Minibinder design against a bacterial SnoaL-like domain-containing protein

The binder covered a patch of strands and loops on its target, a bacterial SnoaL-like domain-containing protein. This surface mixed tryptophans and smaller nonpolar side chains with polar and charged groups. All structures and binding outcomes here were computed, and none was backed by experiment.

Target sequence: MSELPSSGAGRDDATRKKIHAAVASRNLASVANNTKWDELISHFRQLEGWRPSYRSKWVTGYISEWDVEWFYHLPFPFAGVEWFDIGLWEAAPSQGTLLARTTIDHTEEISKVIAHIGFEFEVRADVLRIWGYLPKSYEDFPPA

Starting binder sequence: SAREIIKKKYQKDLKELKRLEKKYSAEELAKNPEYNRIYQKVWPAGRQKGMSPEDLEELIKEV

A model of the two together, with the target as the first chain:
Amino acid sequence: MSELPSSGAGRDDATRKKIHAAVASRNLASVANNTKWDELISHFRQLEGWRPSYRSKWVTGYISEWDVEWFYHLPFPFAGVEWFDIGLWEAAPSQGTLLARTTIDHTEEISKVIAHIGFEFEVRADVLRIWGYLPKSYEDFPPA
Amino acid sequence: SAREIIKKKYQKDLKELKRLEKKYSAEELAKNPEYNRIYQKVWPAGRQKGMSPEDLEELIKEV
């Protein structure tokens, strides 16, 4: 079986140059590294049952759709990630019926993991934002 | 509108949720890993735009 991609996957010369150019032109300063991103990825890959949704903004300006696939769909290479959002609330079936769903709030558990890894992050409503770069962008982040 | 934005962005996912709802009973869907995976993919986008879970269920039936 081939190995799953790590945070540095997909980093060819053209991609590296685009990331460097965007970082330089926008005067961004890195606050994450591949070790931290790999700890994040490993943690959520190992969960059973529910995994949180995520989306990302790349330093080149692209903002992804929300996704829940933590193996091949992640925003590789993570050196290009300006911010990474984690969805904190699970919509679960309520009391044995599918017709109504309730929310399960995972904020406490997920925040502990993110803090332990050592990311710069903030929680607002149902979203936890991890910054890969400063200055912190609050674009499309729920109000405080 | 939030409903139209989500419908447009997640049309393939919503159609797959609808397909699974047609194929399986409510009890089977609650335990279906693929159904729940797709649901949890769409849910945060809708929630961020003020949709309740009920709003999302109605949207799935409409696509």

The 63-residue binder made most of its contacts through helix 3, with helices 1, 2 and 4 also reaching the target. Each candidate was made from the best design so far and compared with it.

The first candidate was Q48F, in helix 3, where the glutamine hydrogen-bonded to target W66 and lay against W66 and V127. Placed in the starting design, the mutation shifted predicted binding sharply for the worse. No reliable pose emerged, so it was unclear whether the lost hydrogen bond or the fit of the ring in this setting was responsible.

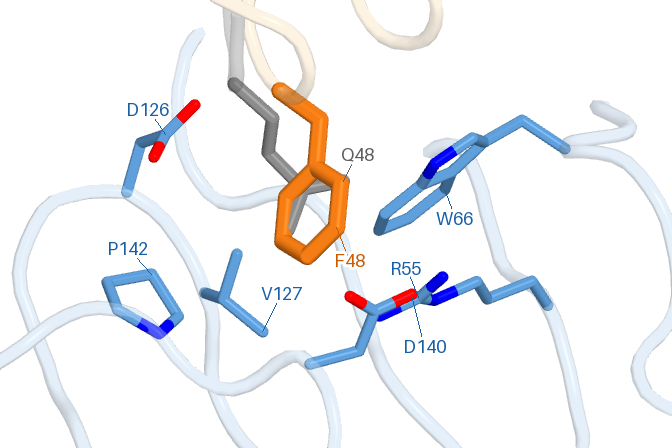
Q48F, with the old side chain in gray, the new one in orange, and target R55, W66, D126, V127, D140 and P142 in blue. Only one of the repeated predictions is pictured each time, with dashes for its possible hydrogen bonds; the description keeps to bonds found in a majority of the models.

Y10F removed the hydroxyl from a helix 1 tyrosine that rested on target E65 and hydrogen-bonded to it and to the W66 backbone. The computed call was worse. The binder could not be placed with confidence, plausibly because a phenylalanine side chain cannot make those hydrogen bonds.

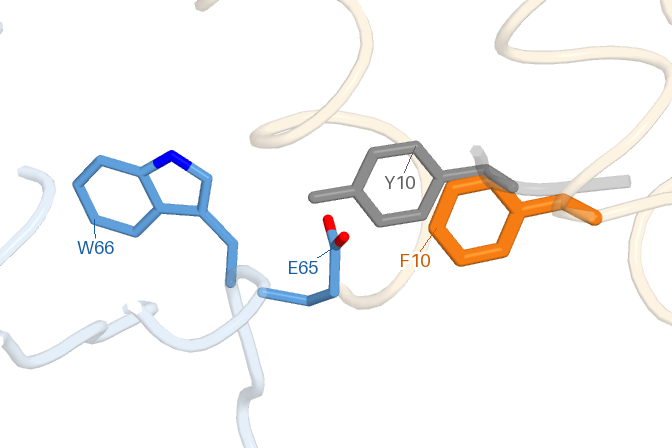
Y10F beside target E65 and W66.

W43F changed a helix 3 tryptophan that hydrogen-bonded to the backbone of target W89 and touched A91. The variant was predicted to be a better binder than the starting design and was carried forward. F43 packed against both W89 and A91, suggesting that the smaller ring fitted well enough to outweigh the lost bond.

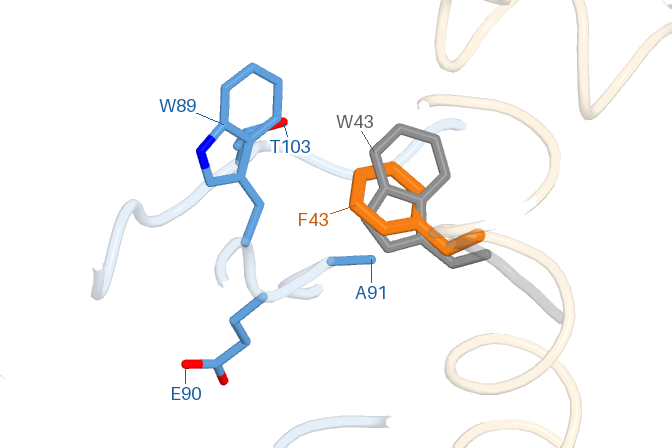
W43F with target W89, E90, A91 and T103.

Q40N shortened a helix 3 glutamine that hydrogen-bonded to the backbone of target A91. Its modelled binding fell far short of the best design so far, and no dependable pose was found. Asparagine carries the same amide on a chain one carbon shorter, so it probably lacked the reach.

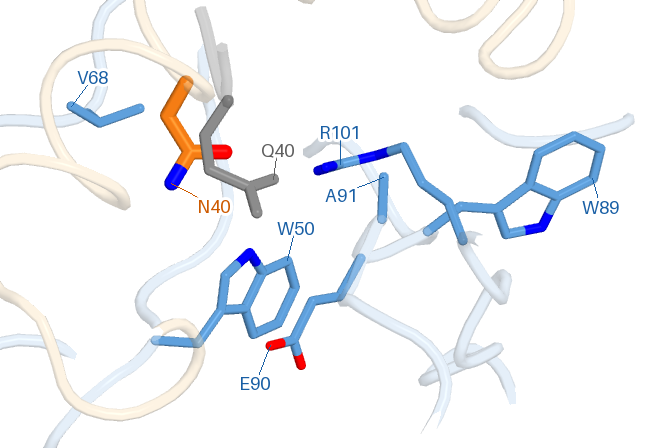
Q40N among target W50, V68, W89, A91 and R101.

L29Y/Y39M changed a helix 2 leucine that only grazed target L99 and R101, and a helix 3 tyrosine that lay on target A91 and R101. Together the mutations moved predicted binding strongly in the unfavorable direction. The pose was uncertain, and the effect of added bulk at 29 could not be separated from that of losing the ring at 39.

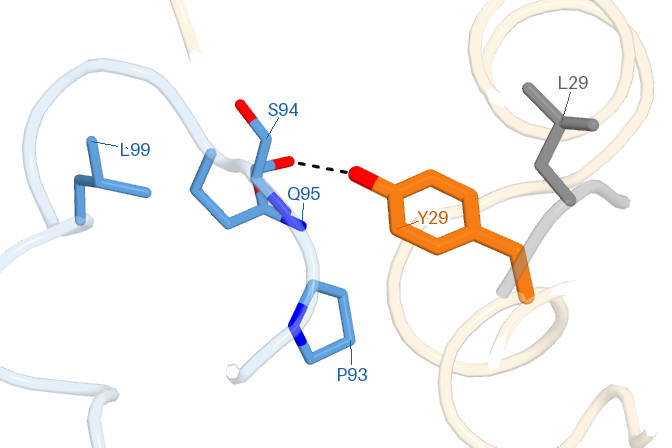
L29Y near target P93, S94, Q95 and L99.

P44T replaced a helix 3 proline that sat against target W66. The prediction came out better, and the mutation was kept alongside W43F. T44 packed against target S53 and W66 and hydrogen-bonded to S53. Binder Q40 gained a hydrogen bond to target W50 and binder A45 met target W66, while binder E57 left target L99. Threonine likely helped by offering both a hydroxyl and a methyl group, and removing proline may have let the helix settle.

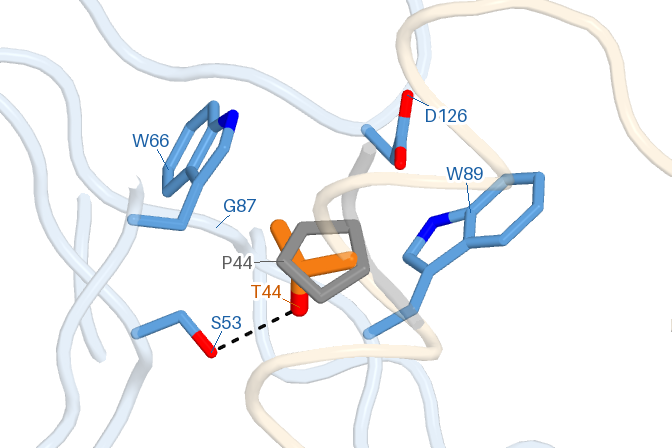
P44T with target S53, W66, G87, W89 and D126.

A30G removed a helix 2 methyl group that touched target P93. The variant was predicted to bind about as well as the best design so far and was not kept. G30 only brushed target P93 and R101, which suggested that the methyl contact contributed little.

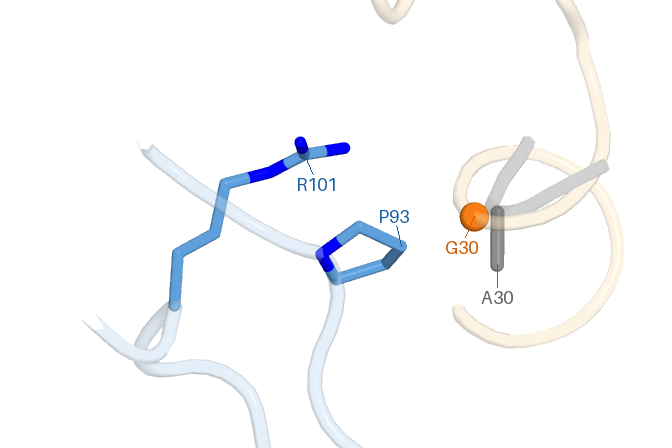
A30G beside target P93 and R101.

Q48R put a positive charge in place of the glutamine, which by now lay on target W66 and hydrogen-bonded to the side chain and backbone of D140. Its computed binding roughly paralleled the best design so far, and Q48 stayed. R48 packed against target W66 and P142 and formed a salt bridge with D126. Some packing appeared elsewhere, but binder K49 lost its salt bridge to target D140, so gains and losses may have cancelled.

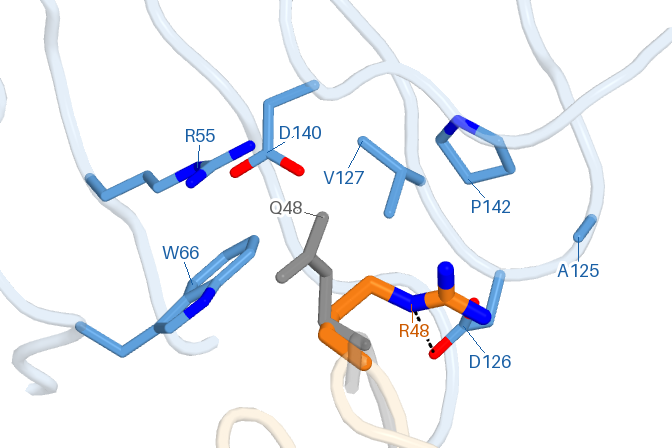
Q48R among target R55, W66, D126, D140 and P142.

A45W/Q48S changed two helix 3 residues that rested on target W66, with Q48 also bonded to target D140. In the best design so far, the pair shifted predicted binding steeply downward and left no trustworthy pose. Tryptophan may have crowded W66, or serine may have fallen short of D140, but neither mutation was tried alone.

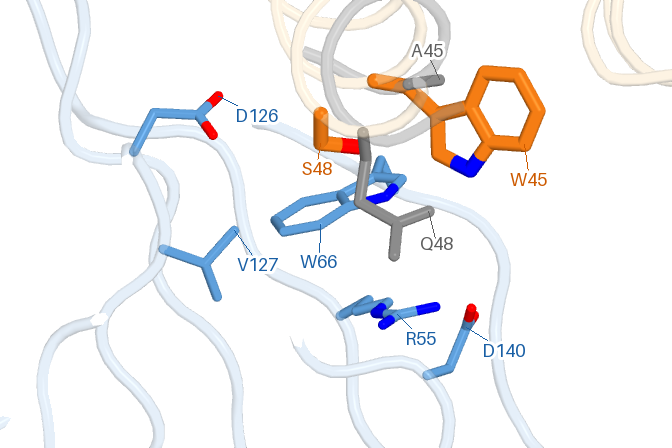
A45W/Q48S laid onto the earlier design's pose, with target R55, W66, D126, V127 and D140.

K49Y replaced the helix 3 lysine that formed a salt bridge with target D140. The modelled verdict was worse. Y49 found no lasting contact, and binder K9 no longer packed against target E65. The likely cost was giving up a charge pair with nothing in return.

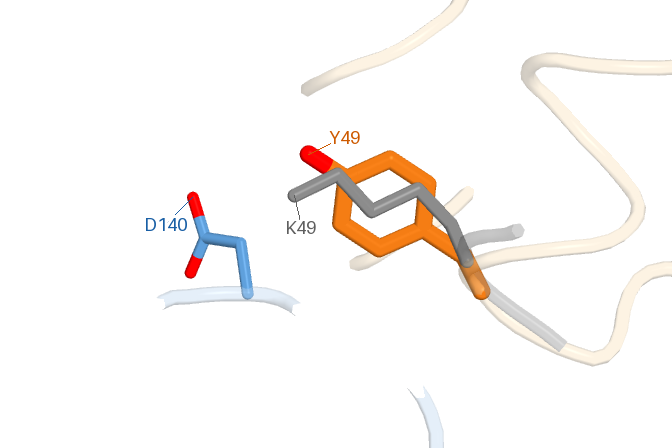
K49Y beside target D140.

T44S took the methyl group from the threonine that hydrogen-bonded to target S53 and packed against S53 and W66. The variant was predicted to be a far worse binder than the best design so far. Serine kept the hydrogen bond and the W66 contact but lost the packing on S53, and binder K9 and K49 lost contacts with target E65 and D140, respectively. The methyl group seemed to help seat the helix in a way the hydroxyl alone could not.

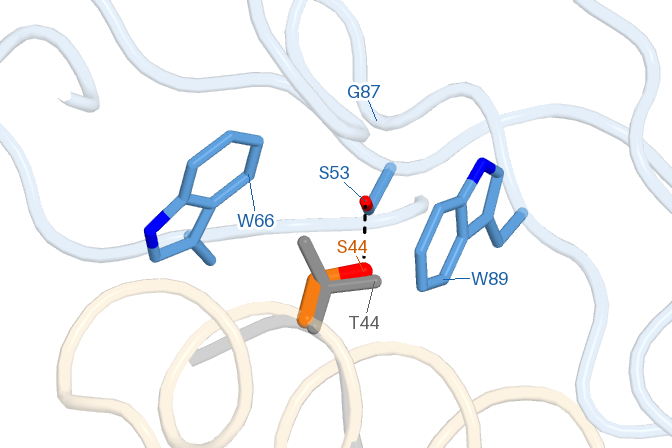
T44S with target S53, W66, G87 and W89.

K41N changed a helix 3 lysine that lay along target W66 and D67. Its predicted binding greatly underperformed the best design so far. N41 still touched W66 and hydrogen-bonded to the backbone of both residues, but binder K9 and Y10 lost their packing on target E65, and Y10 lost its bond to the W66 backbone. The new hydrogen bonds apparently came at the expense of helix 1.

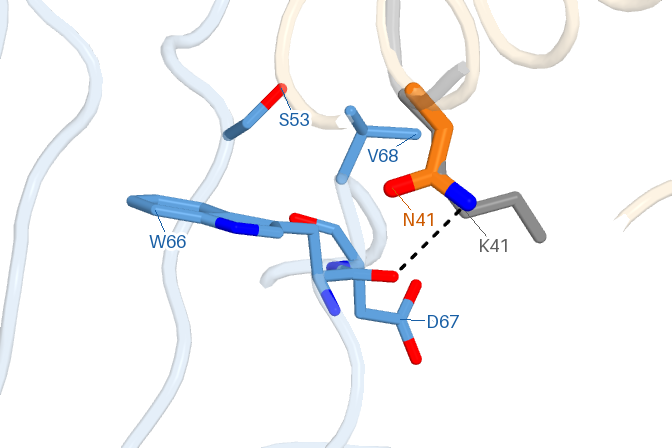
K41N with target S53, W66, D67 and V68.

A30L enlarged the helix 2 alanine that touched target P93. Added to the best design so far, it made computed binding much less favorable. L30 reached target L98 as well as P93, so the contacts did not explain the drop. Since glycine had been tolerated, there may have been little room for bulk beside this loop.

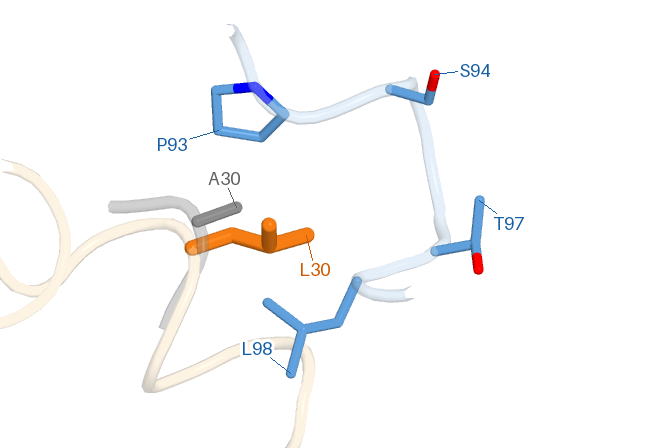
A30L near target P93, S94, T97 and L98.

Y39H put a smaller, more polar ring in place of the tyrosine lying on target A91 and R101. The predicted call was worse. H39 held on to R101 but lost A91, and binder K9 came off target E65. Histidine was probably too small to span both of the tyrosine's partners.

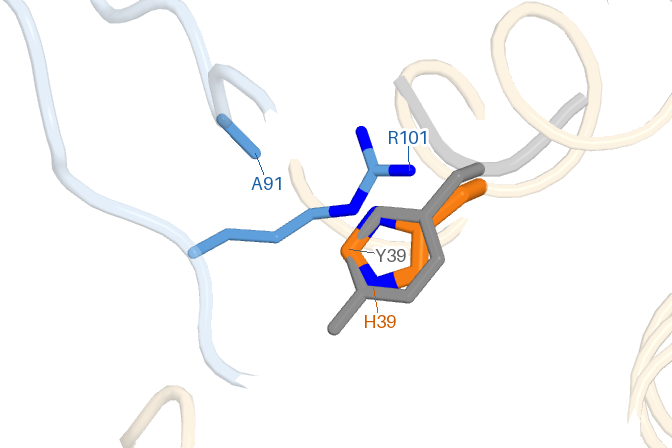
Y39H beside target A91 and R101.

A26T/T44D changed a helix 2 alanine that skimmed target L98, along with the threonine seated on target S53 and W66. The variant was modelled as a much poorer binder than the best design so far. T26 remained at the fringe, while D44 kept the threonine's contacts but sat close to the negatively charged target D126. Repulsion was a plausible cause, although the pair did not isolate it.

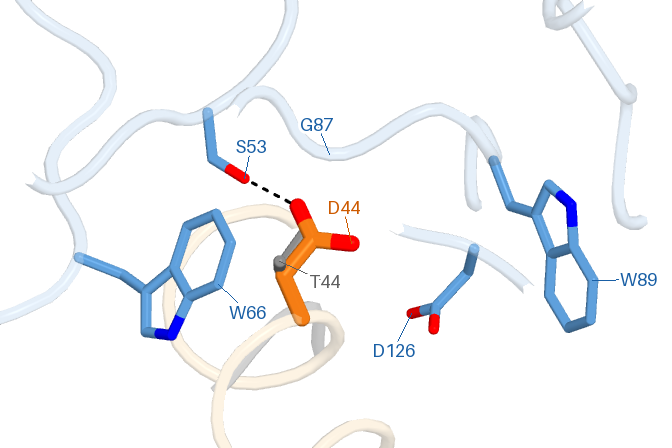
T44D with target S53, W66, G87, W89 and D126.

Y39L exchanged the ring on target A91 and R101 for a branched aliphatic chain. Its expected binding trailed the best design so far by a wide margin. L39 kept only A91. Binder E21 and Y35 engaged target R101 instead, but binder Y10 lost contacts with target E65 and W66, and binder A30 left target P93. As with histidine, covering only one of the two partners appeared insufficient.

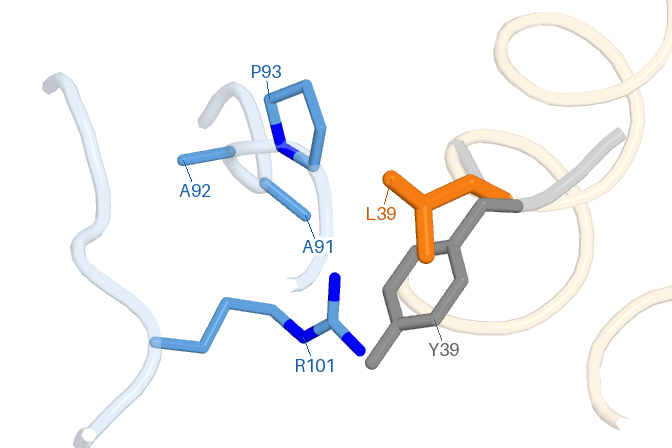
Y39L with target A91, A92, P93 and R101.

K8R/Q48F changed a helix 1 lysine with no persistent target contact, and the glutamine that touched target W66 and bonded to D140. Placed in the best design so far, the pair shifted predicted binding favorably, and both mutations were kept. R8 also stayed off the target, whereas F48 nestled among target R55, W66, V127, D140 and P142. Binder K41 gained target V68, and binder K49 lost its salt bridge. The ring's broad packing was a plausible source of the gain, but a role for R8 could not be excluded. Q48F had fared badly in the starting design, so its effect seemed to depend on F43, T44, R8 or some combination of them.

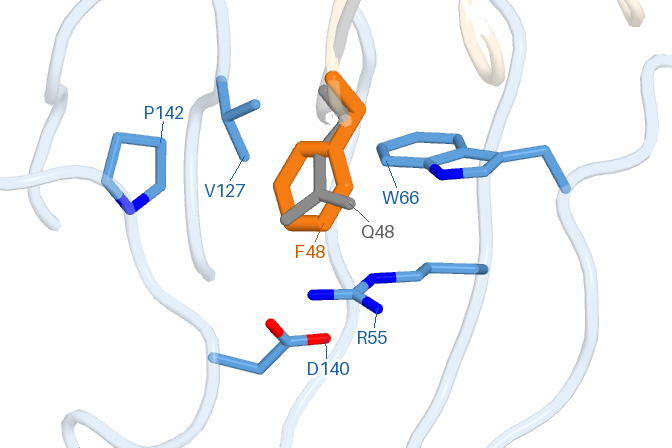
Q48F among target R55, W66, V127, D140 and P142.

N36A removed a helix 3 amide that hydrogen-bonded to target R101. The prediction came out worse. A36 made no stable contact, although binder Y35 picked up a hydrogen bond to R101 and binder A30 met target G96 and T97. These apparently did not make up for the asparagine's bond.

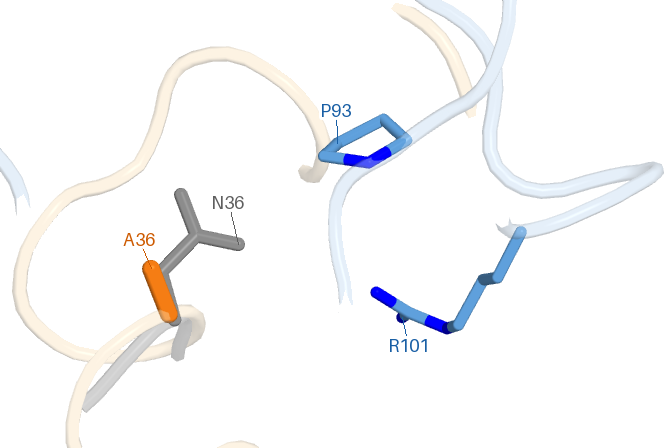
N36A beside target P93 and R101.

Y10S/F48W changed the tyrosine bonded to target E65 and the W66 backbone, and the phenylalanine lying among target R55, W66, V127, D140 and P142. The variant was predicted to be a far worse binder than the best design so far. S10 lost touch with the target, and W48 lay on target D140, F141 and P142, giving up the other partners. Binder K9 also lost target E65, and binder Q40 its packing on target W50. Either the short serine or the larger ring could have been responsible.

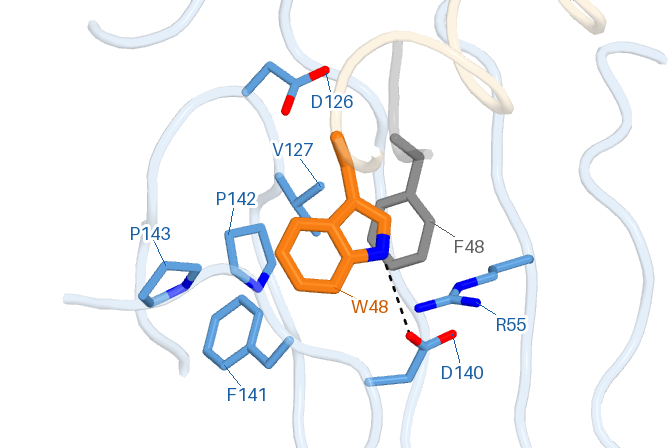
F48W among target R55, V127, D140, F141 and P142.

The best design overall was K8R/W43F/P44T/Q48F. It had a confidently modelled interface and was predicted to bind far better than the starting design.

Final binder sequence: SAREIIKRKYQKDLKELKRLEKKYSAEELAKNPEYNRIYQKVFTAGRFKGMSPEDLEELIKEV

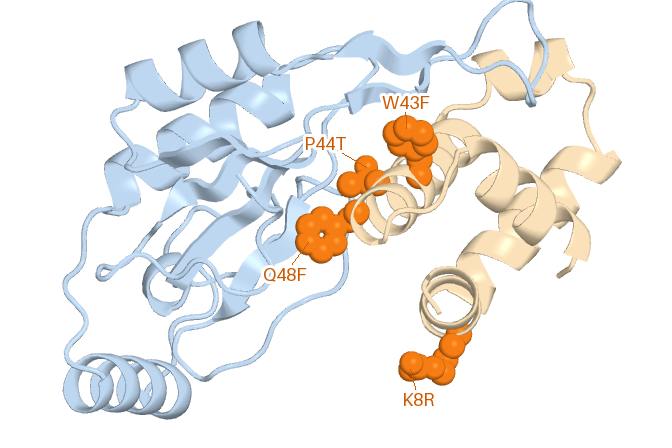
The final complex, with the target in pale blue, the binder in pale orange and the side chains that differ from the start as orange spheres.

The predictions favored an interface carried by binder helix 3. They preferred phenylalanine at 43 against target W89 and A91, and threonine at 44 for both hydrogen bonding and packing at target S53, next to W66. With those and R8 present, phenylalanine at 48 suited the patch around target W66, V127 and P142. They also favored tyrosine at 39 spanning target A91 and R101, glutamine at 40 reaching target W50 and the A91 backbone, asparagine at 36 bonded to target R101, and lysine at 41 along target W66 to V68. On helix 1, the preferred arrangement had K9 paired with target E65 and Y10 hydrogen-bonded to E65 and the W66 backbone.

The predictions disfavored bulk at binder position 30, shorter side chains at 36, 39, 40 and 41, loss of the hydroxyl at 10 or the methyl at 44, and trading K49 for a residue that made no contact. A negative charge at 44, near target D126, also looked unfavorable, though it was seen only in a paired mutation. New contacts were not enough in themselves, and every candidate seen to loosen helix 1 from target E65 and W66 was predicted to bind worse.